A leucine sits on a helix at the heart of this site, an oily side chain among lysines, an arginine and a tyrosine. It belongs to the target, a predicted acetyltransferase from Clostridiaceae, and the binder facing it is an antibody Fv. Every structure and outcome here reflects a computational model's view of the interface, and none is a laboratory measurement.

Target sequence: MLRLLKPDETMMEEILRYNDAWKERGLNLVPHAAKLGSLSFGDWLKNTRDLETVAEEPFVTQEVWFLFSGDTIVGACTLRHSLNAYLLAVGGQIGYGVHPEERKNGYATYMLEKTLRYAKLKGLKKILVTCTVGNTASEKTIEKCGGIFENIMEDGENRVARYWFHLQ

Starting design: VH: QITLKESGPTLVKPTQTLTLTCTFSGFPFDGPFIIVSWIRQPPGKALEWLASIFADGSEKNNPSLKSRLTVTKDTSKNQVVLTMTNMDPVDTATYYCARLNLDGDDDGGKHVWGQGTLVTVSS VL: DIQMTQSPSSLSTSVGDRVTITCRASQGISNYLAWYQQKPGKAPKLLIYAASKLNSGVASRFSGSGSGTDFTFTISSLQPEDVATYFCQQEFDFPRTFGQGTKLEIK

The predicted pose of the binder on its target:
């Protein structure tokens, strides 16, 4: 039914369709790691795979998954394996987004819970997740999954709420 | 059809190194929650987890045996290999490989075991 | 390490009886618990995952309940083909650990 899958060559049409769904609605795809931008699919896939194990400063290594409902992508998420100064302050380690027409089906909670579970099993001891202050849907998702509020930080014009997950 | 099959020696002498190969088919070894694990069962005793390997090649080993165990994968051959050093008669057991899904959901959550192979450690 | 304590170690009962087996974890494991059936000379077969979810193709007489530290496995009406050893396993963390097993026989 639902599966989190790493991108591969067989998924090109679905990943392009997913990117187009956000673009057609004038929305910026979240997480950014799932956005092709001006890259070809092949180049994006290669870059995504390379970043799983090697990152040049200021970047950190990360993984990207797509949430499939059957054969259709309904969301995407990412896990960053460490925190640099920016990520520690405002960026966080887990990003996720739901297909614009698939919201309110519990997919955000599903992706966050599964990514936290994976992080625990990979040996990460704690995870920082952030959201823009006032993003009520994201705040509810984070709290439902057990995030513990720490503080609010400034990120340019935005205020960012910071939450910790302790993976014990 | 998910299948796994263990292969390797069935008789090993004390102090020798055991190498077992798990050959699998019927699933892509590419999801964050799919692991291939080695588990053993001494005759008449409980199951003991030995090691697991994730799709990205990272491994987790039983800490009571950690210095003796290495698990590697060869995705092109659909194989996972267990190496266990310094075998002793107490290591006599049936050795299983298994595909496990750590997320626990229905269609992606099936745990499938190989038939197992008995390894006897004896002079 | 998370210790899994299973009881009883053996059980002998009659066809049609209700069978209950318990498993206790040494610390909270949420619902990350599986139940296996193992017949002599065979590999374990998954019956229940996530403490209470029935694996595909498994008969509805099998069920599981519990969360946290205390878990129960039930066969609502024992059948002759259910003679086997039953194990719990926690899936919460590494190292993966198993209960000692319950050998189920028919009188």
């Amino acid at each position: 039914m639902l599966r989190l899958l790493k991108p591969d060559e067989t998924m090109m049409e679905e990943i392009l369709r997913y990117n187009d769904a956000w673009k057609e609605r004038g929305l910026n795809l979240v997480p950014h790691a799932a956005k092709l931008g001006s890259l070809s699919f092949g180049d994006w896939l290669k870059n995504t795979r390379d970043l799983e194990t090697v990152a040049e400063e200021p970047f950190v290594t990360q993984e990207v998954w797509f949430l499939f409902s059957g054969d259709t992508i309904v969301g995407a998420c990412t896990l960053r394996h460490s925190l640099n100064a920016y990520l520690l302050a405002v960026g966080g380690q887990i990003g996720y987004g739901v297909h614009p027409e698939e919201r309110k089906n519990g997919y955000a909670t599903y992706m966050l819970e599964k990514t936290l579970r994976y992080a625990k099993l990979k040996g990460l001891k704690k995870i920082l997740v952030t959201c823009t202050v006032g993003n009520t849907a994201s705040e509810k998702t984070i709290e439902k999954c057990g995030g513990i509020f720490e503080n609010i930080m400034e990120d340019g014009e935005n205020r960012v709420a910071r939450y910790w997950f302790h993976l014990q | 059809q998910i299948t796994l099959k263990e292969s390797g020696p069935t008789l090993v002498k004390p102090t020798q190194t055991l190498t077992l190969t798990c050959t699998f088919s019927g699933f892509p070894f590419d999801g964050p929650f799919i692991i291939v694990s080695w588990i053993r069962q001494p005759p008449g005793k409980a199951l003991e987890w030995l090691a697991s390997i994730f799709a990205d090649g990272s491994e987790k080993n039983n800490p009571s045996l950690k210095s003796r165990l290495t698990v590697t994968k060869d995705t092109s051959k659909n194989q996972v290999v267990l190496t266990m050093t310094n075998m002793d008669p107490v290591d006599t057991a049936t050795y299983y490989c298994a595909r496990l899904n750590l997320d626990g959901d229905d269609d992606g959550g099936k745990h499938v075991w190989g038939q197992g192979t008995l390894v006897t450690v004896s002079s | 390490d998370i210790q899994m304590t299973q009881s009883p170690s053996s059980l002998s009962t009659s066809v049609g009886d209700r069978v209950t087996i318990t498993c206790r974890a040494s610390q909270g494991i949420s619902n990350y618990l599986a139940w296996y059936q193992q017949k002599p000379g065979k590999a374990p077969k998954l019956l229940i995952y996530a403490a209470s979810k029935l694996n595909s193709g498994v008969a509805s007489r099998f069920s599981g309940s519990g969360s946290g530290t205390d878990f129960t496995f039930t066969i609502s009406s024992l059948q002759p083909e259910d003679v086997a050893t039953y194990f719990c396993q926690q899936e919460f963390d590494f190292p993966r650990t198993f209960g000692q097993g319950t050998k189920l026989e028919i009188k």

Numbering runs sequentially along each chain and follows no antibody scheme. Binder residues are marked VH or VL, and unmarked residues, such as that central Leu121, are the target's. Each mutant is made from the best design so far, the parent, and compared with it.

The first mutant combines VH F54D with VL D93Q. VH Phe54, in CDR-H2, rests against Tyr118, Leu121 and Lys122, while VL Asp93, in CDR-L3, forms a salt bridge with Lys120. Is the prediction better, worse or a tie? Far worse, and the model cannot place the antibody reliably. Losing either the aromatic surface or the charge pair could be responsible.

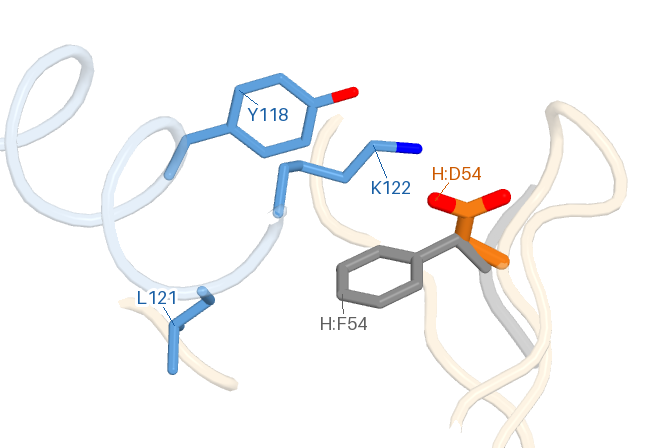
VH F54D is laid onto the parent's pose beside Tyr118, Leu121 and Lys122, with the old side chain gray, the new one orange and target residues blue. The close-ups each come from a single predicted structure, whose polar contacts are dashed; the text follows the consensus of the predictions, so the two can differ.

VH F54E, made alone, replaces the same ring on Tyr118, Leu121 and Lys122 with glutamate. Is predicted binding impaired? Yes, severely, with no dependable pose. An acid might seem a good partner for Lys122, but this position probably needs to cover nonpolar surface, where burying a charge is costly.

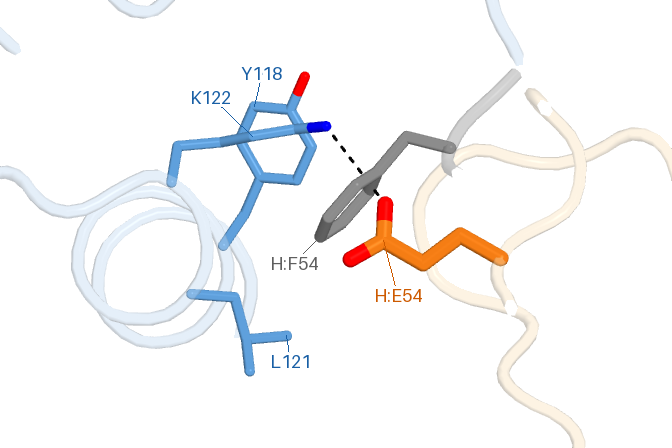
VH F54E is shown with Tyr118, Leu121 and Lys122.

VH F54Y adds a hydroxyl to that ring, and VH L102I reshapes a CDR-H3 leucine that touches Leu121 and hydrogen-bonds to Arg117 through its backbone. Would this mutant outcompete the parent? No, it is expected to lose by a wide margin. No convincing complex emerges, so the contacts cannot tell us which of these conservative edits matters more.

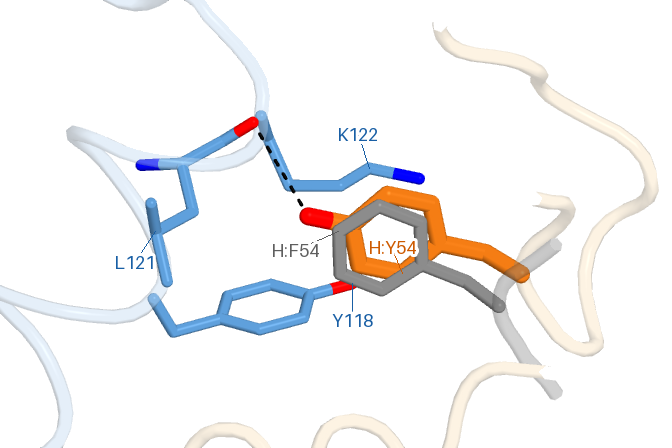
VH F54Y is shown with Tyr118, Leu121 and Lys122.

In CDR-H2, VH S58Y enlarges a serine that hydrogen-bonds to Lys122. Does it raise, lower or preserve predicted affinity? It raises it, and this mutant becomes the parent. The tyrosine lies against Lys122 and hydrogen-bonds to its backbone, plausibly using the lysine's long hydrocarbon stem as a packing surface. Elsewhere, VH Phe33 gains contact with Leu121, while VH Phe54 leaves Tyr118 and VH Asp105 loses its hydrogen bond to Tyr110.

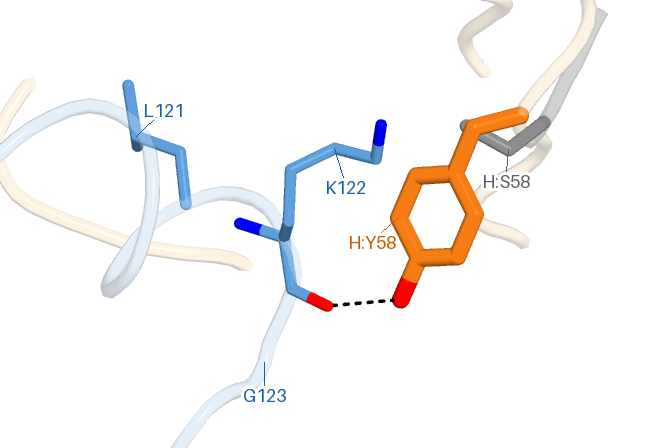
VH S58Y appears beside Leu121, Lys122 and Gly123.

VL F92W alters a CDR-L3 phenylalanine that leans on Lys120 and makes a backbone hydrogen bond to Arg117. How does the model rate it: better, worse or level? Worse. The tryptophan keeps both interactions, but VL Arg96 now lies near Arg117. The larger ring may shift the loop and bring these positive charges together.

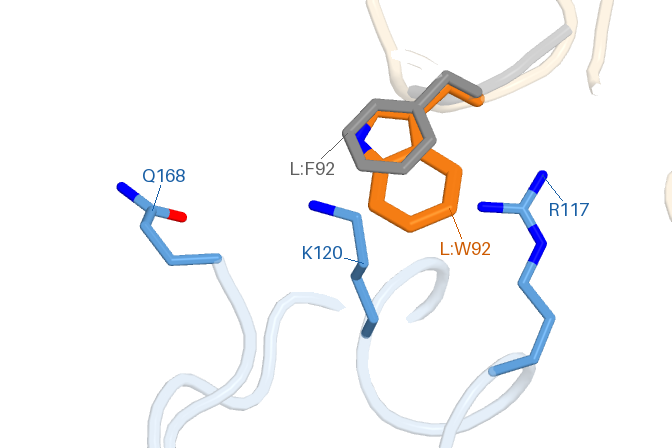
VL F92W appears with Arg117, Lys120 and Gln168.

VH D30I puts a branched hydrophobic residue in CDR-H1, in place of an aspartate that only grazes Leu5. Does modelled binding suffer? Yes, badly, and the pose becomes uncertain. So faint a contact does not explain the loss, though the loop may need a polar residue here to hold its shape.

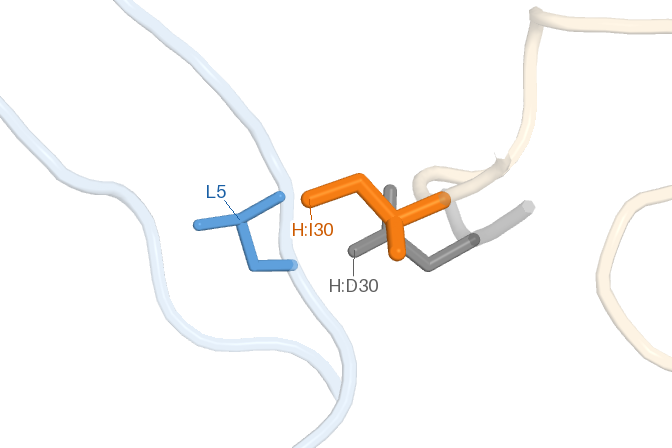
VH D30I is drawn next to Leu5.

VL F94M exchanges a CDR-L3 ring resting on Leu121 for methionine. Would this mutant beat the parent to the target? No, it is predicted to fall far behind, without a trustworthy pose. Methionine is also hydrophobic, which suggests that the flat, rigid shape of phenylalanine matters against this leucine.

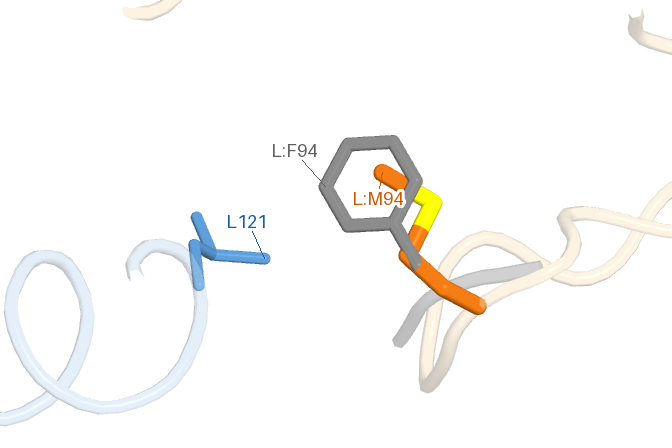
VL F94M is laid onto the parent's pose next to Leu121.

VL F92Y adds a hydroxyl at the position touching Lys120 and Arg117, while VL R96F replaces a CDR-L3 arginine with no stable target contact. Is the pair affinity-enhancing, reducing or neutral? Enhancing, by prediction, and both edits carry forward. VL Tyr92 stays on Lys120 without the backbone bond to Arg117, and VL Phe96 brushes Leu121. Among other shifts, VH Phe54 regains Tyr118 and VH Asp103 bonds to Tyr110, while VH Asp105 loses its salt bridge to Lys114. Removing a positive charge opposite a basic helix may help, but neither edit is tested alone.

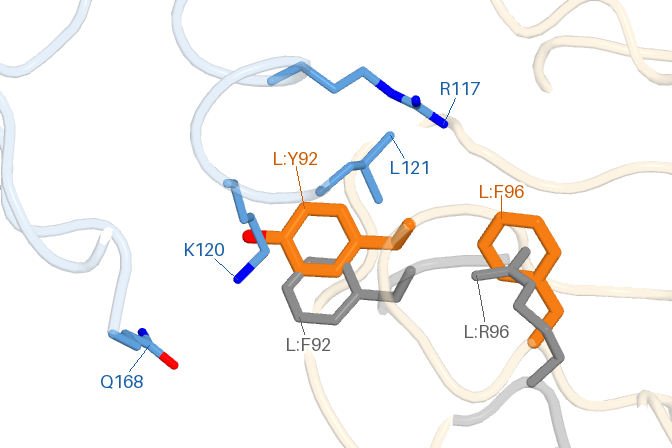
VL F92Y and VL R96F are shown with Arg117, Lys120, Leu121 and Gln168.

VL Y92W swaps the new tyrosine, which lies against Lys120, for tryptophan. Better, worse or a tie? A computed tie, so the parent stays. Tryptophan holds Lys120 and restores the backbone bond to Arg117. VH Asp105 and VH Asp106 form salt bridges with Lys114 and Arg3, while VH Asp103 lets go of Tyr110. The bulky ring may be easier to accept now that VL Arg96 is gone.

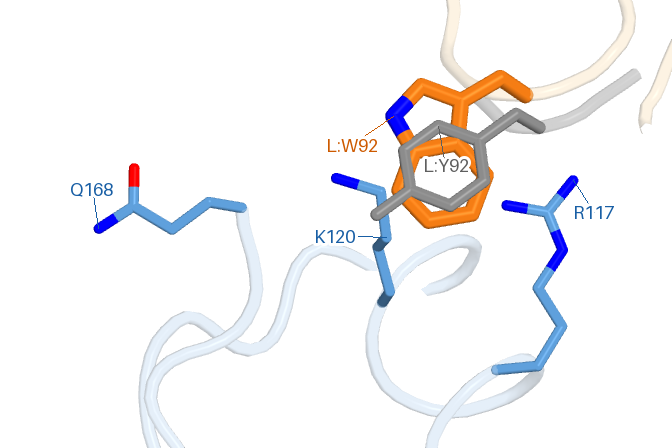
VL Y92W is shown with Arg117, Lys120 and Gln168.

VH Y58S takes the ring off Lys122, and VL E91D shortens a CDR-L3 acid whose backbone bonds to Arg117. Is binding impaired? No, it is predicted to be preserved, and the parent is kept. The serine hydrogen-bonds to Lys122, and VL Asp91 retains the backbone bond. VH Lys60 moves against Lys122, while VH Phe33 and VH Leu102 meet Leu121, perhaps making up for the missing ring.

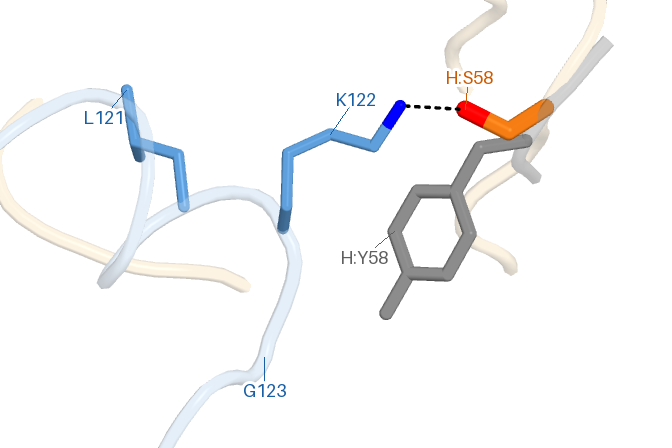
VH Y58S is drawn with Leu121, Lys122 and Gly123.

VH G31L gives a side chain to a CDR-H1 glycine that just reaches Lys6. Would this mutant outcompete the parent? Plausibly not; the model finds them evenly matched, and the edit is left behind. The leucine settles on Leu5, and contacts with Leu121 and Lys114 return as the VH Asp103 bond to Tyr110 goes. Added contact need not improve a design.

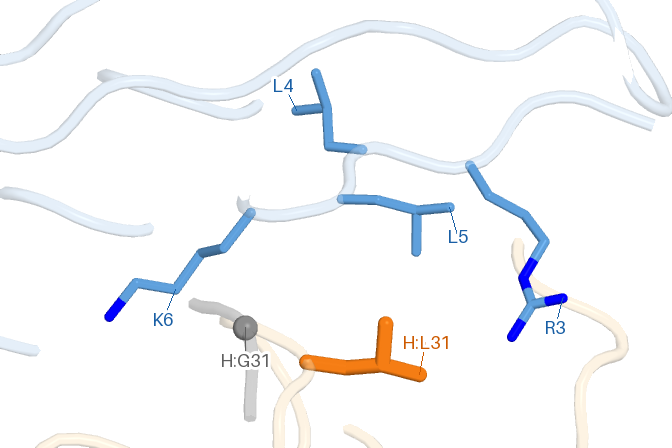
VH G31L appears alongside Arg3, Leu4, Leu5 and Lys6.

VH F54Y and VH L102I now come together on the current parent, where VH Phe54 covers Tyr118, Leu121 and Lys122 and VH Leu102 only skims Arg117 and Leu121. Does predicted affinity rise, fall or hold? It falls. VH Ile102 packs against Leu121 and makes a backbone bond to Arg117, but VH Tyr54 keeps only Lys122. The hydroxyl may push the ring off its nonpolar patch, although the two edits remain unseparated.

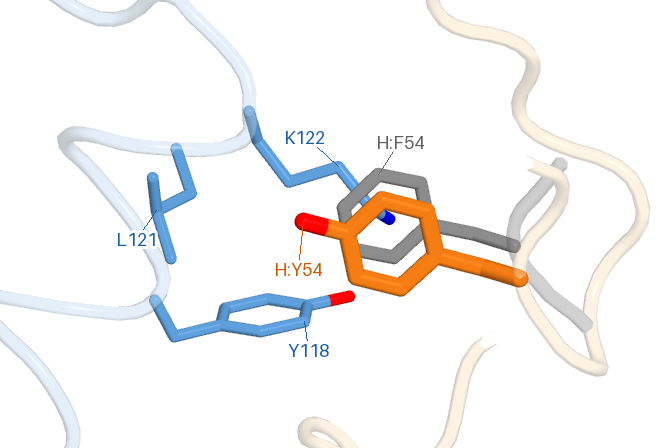
VH F54Y is drawn with Tyr118, Leu121 and Lys122.

VH G31D places an acid at the glycine that grazes Lys6, and VH K110F replaces a CDR-H3 lysine with no lasting target contact. Is the prediction better, worse or level? Far better, and this mutant becomes the parent. Neither new residue touches the target steadily, so direct contacts do not explain the gain. VH Pro32 now reaches Lys6, VH Phe33 moves from Lys114 to Leu4 and Trp65, and VH Asp30 and VH Asp56 no longer sit near the acids Asp8 and Glu63. Together the edits may reseat the loops, and their more negative net charge may suit this basic site.

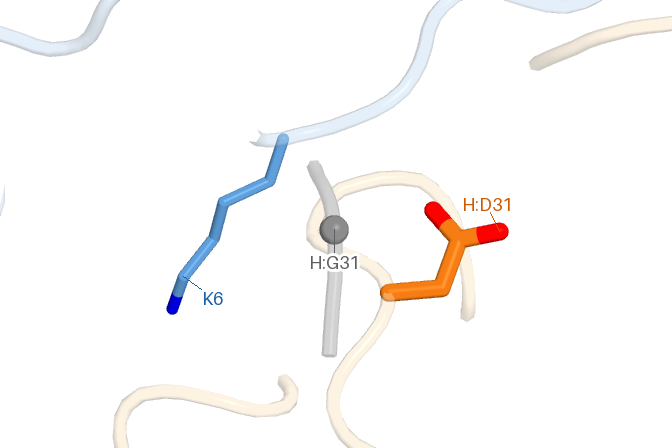
VH G31D is shown near Lys6.

VH P32Q changes the CDR-H1 proline nestled against Lys6, Trp65 and Tyr118, while VH L102A trims the leucine now lying on Tyr118 and Leu121. Is predicted binding weakened? Yes, it is. The glutamine keeps Lys6 and Tyr118 and hydrogen-bonds to Glu63 and Tyr118, but loses Trp65. The alanine merely brushes Lys114. The new polar bonds apparently fail to repay the nonpolar packing lost across the two positions.

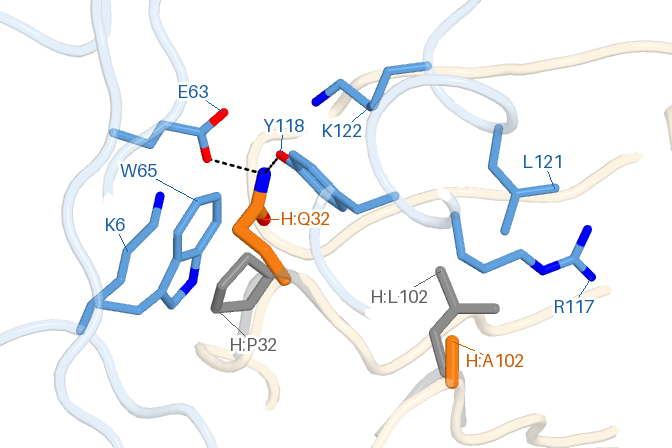
VH P32Q and VH L102A are shown among Lys6, Glu63, Trp65, Tyr118 and Leu121.

VL D93T removes the aspartate that lies against Lys120 and pairs with its charge. Would this mutant win a contest with the parent? Probably not; they are predicted to be about equal, and the aspartate stays. Threonine makes only glancing contact with Lys120, Leu121 and Gln168. The salt bridge seems to add little, as is common when water competes for both partners.

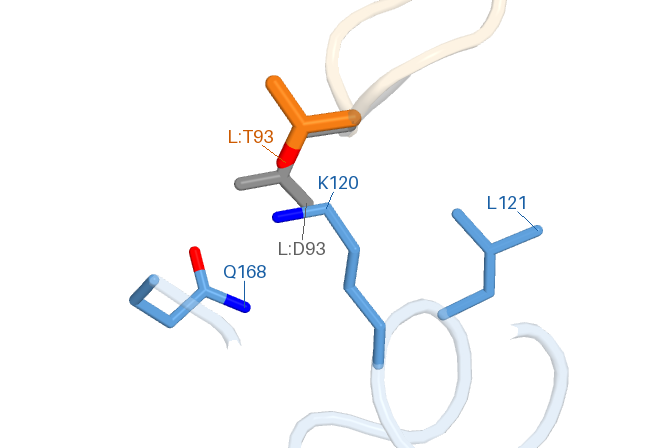
VL D93T appears with Lys120, Leu121 and Gln168.

VH D30T replaces an aspartate lightly touching Lys6, and VH Y58S removes the tyrosine that packs against and bonds to Lys122. Is the pair affinity-enhancing, reducing or neutral? Neutral in the model, so the parent stands. The threonine still grazes Lys6, though VH Pro32 loses it. VH Ser58 bonds to Lys122, and VH Lys60 takes up the packing and backbone bond, again suggesting that a neighbour can cover for the tyrosine.

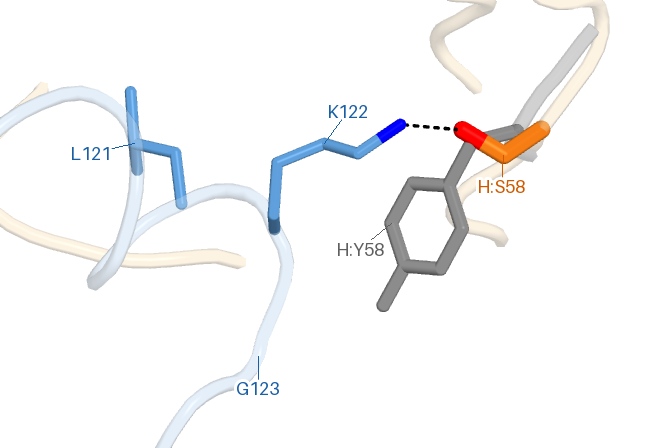
VH Y58S is shown beside Leu121, Lys122 and Gly123.

The best design overall carries VH G31D, S58Y and K110F with VL F92Y and R96F. It ranks far above the start, and its interface is predicted with confidence.

Final design: VH: QITLKESGPTLVKPTQTLTLTCTFSGFPFDDPFIIVSWIRQPPGKALEWLASIFADGYEKNNPSLKSRLTVTKDTSKNQVVLTMTNMDPVDTATYYCARLNLDGDDDGGFHVWGQGTLVTVSS VL: DIQMTQSPSSLSTSVGDRVTITCRASQGISNYLAWYQQKPGKAPKLLIYAASKLNSGVASRFSGSGSGTDFTFTISSLQPEDVATYFCQQEYDFPFTFGQGTKLEIK

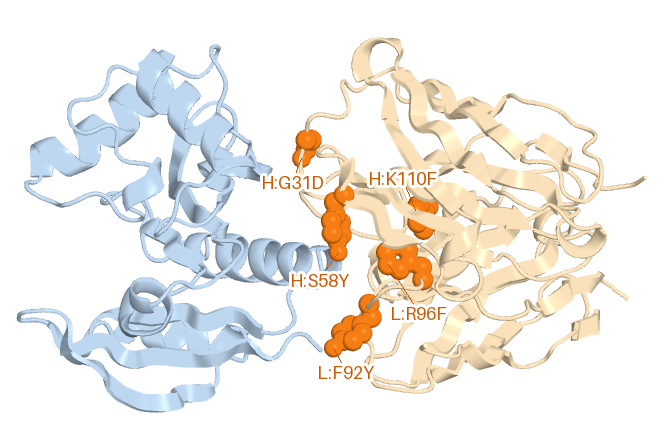
The whole final complex shows the target in pale blue and the binder in pale orange, with side chains that differ from the start as orange spheres.

Against this target, the predictions favor a close-fitting nonpolar cover over Leu121 and Tyr118. VH Phe54 and VL Phe94 have the clearest support, and VH Leu102 and VL Phe96 join them on Leu121. VH Pro32 and VH Phe33 extend the cover to Trp65. Aromatic rings at VH 58 and VL 92 lie along Lys122 and Lys120, although serine can serve at VH 58 in later parents.

Around that core, the predictions favor acidic or neutral residues facing the basic helix: both improving pairs of edits remove a positive charge from the binder. VH Asp56 pairs with Lys122, VH Asp107 pairs with Lys114, and VH Asp103 bonds to Tyr110 and the backbone of Leu4. Arg117 is held by VL Tyr32 and the backbones of VL 91 and 92, while the acid at VL 93 appears optional.

The changes to avoid, by these predictions, are an acid at VH 54, methionine at VL 94, isoleucine at VH 30, and tryptophan at VL 92 while VL Arg96 remains. The pairs VH F54Y with L102I and VH P32Q with L102A are also disfavored, which suggests preserving the fit of the nonpolar core before adding polar groups to it.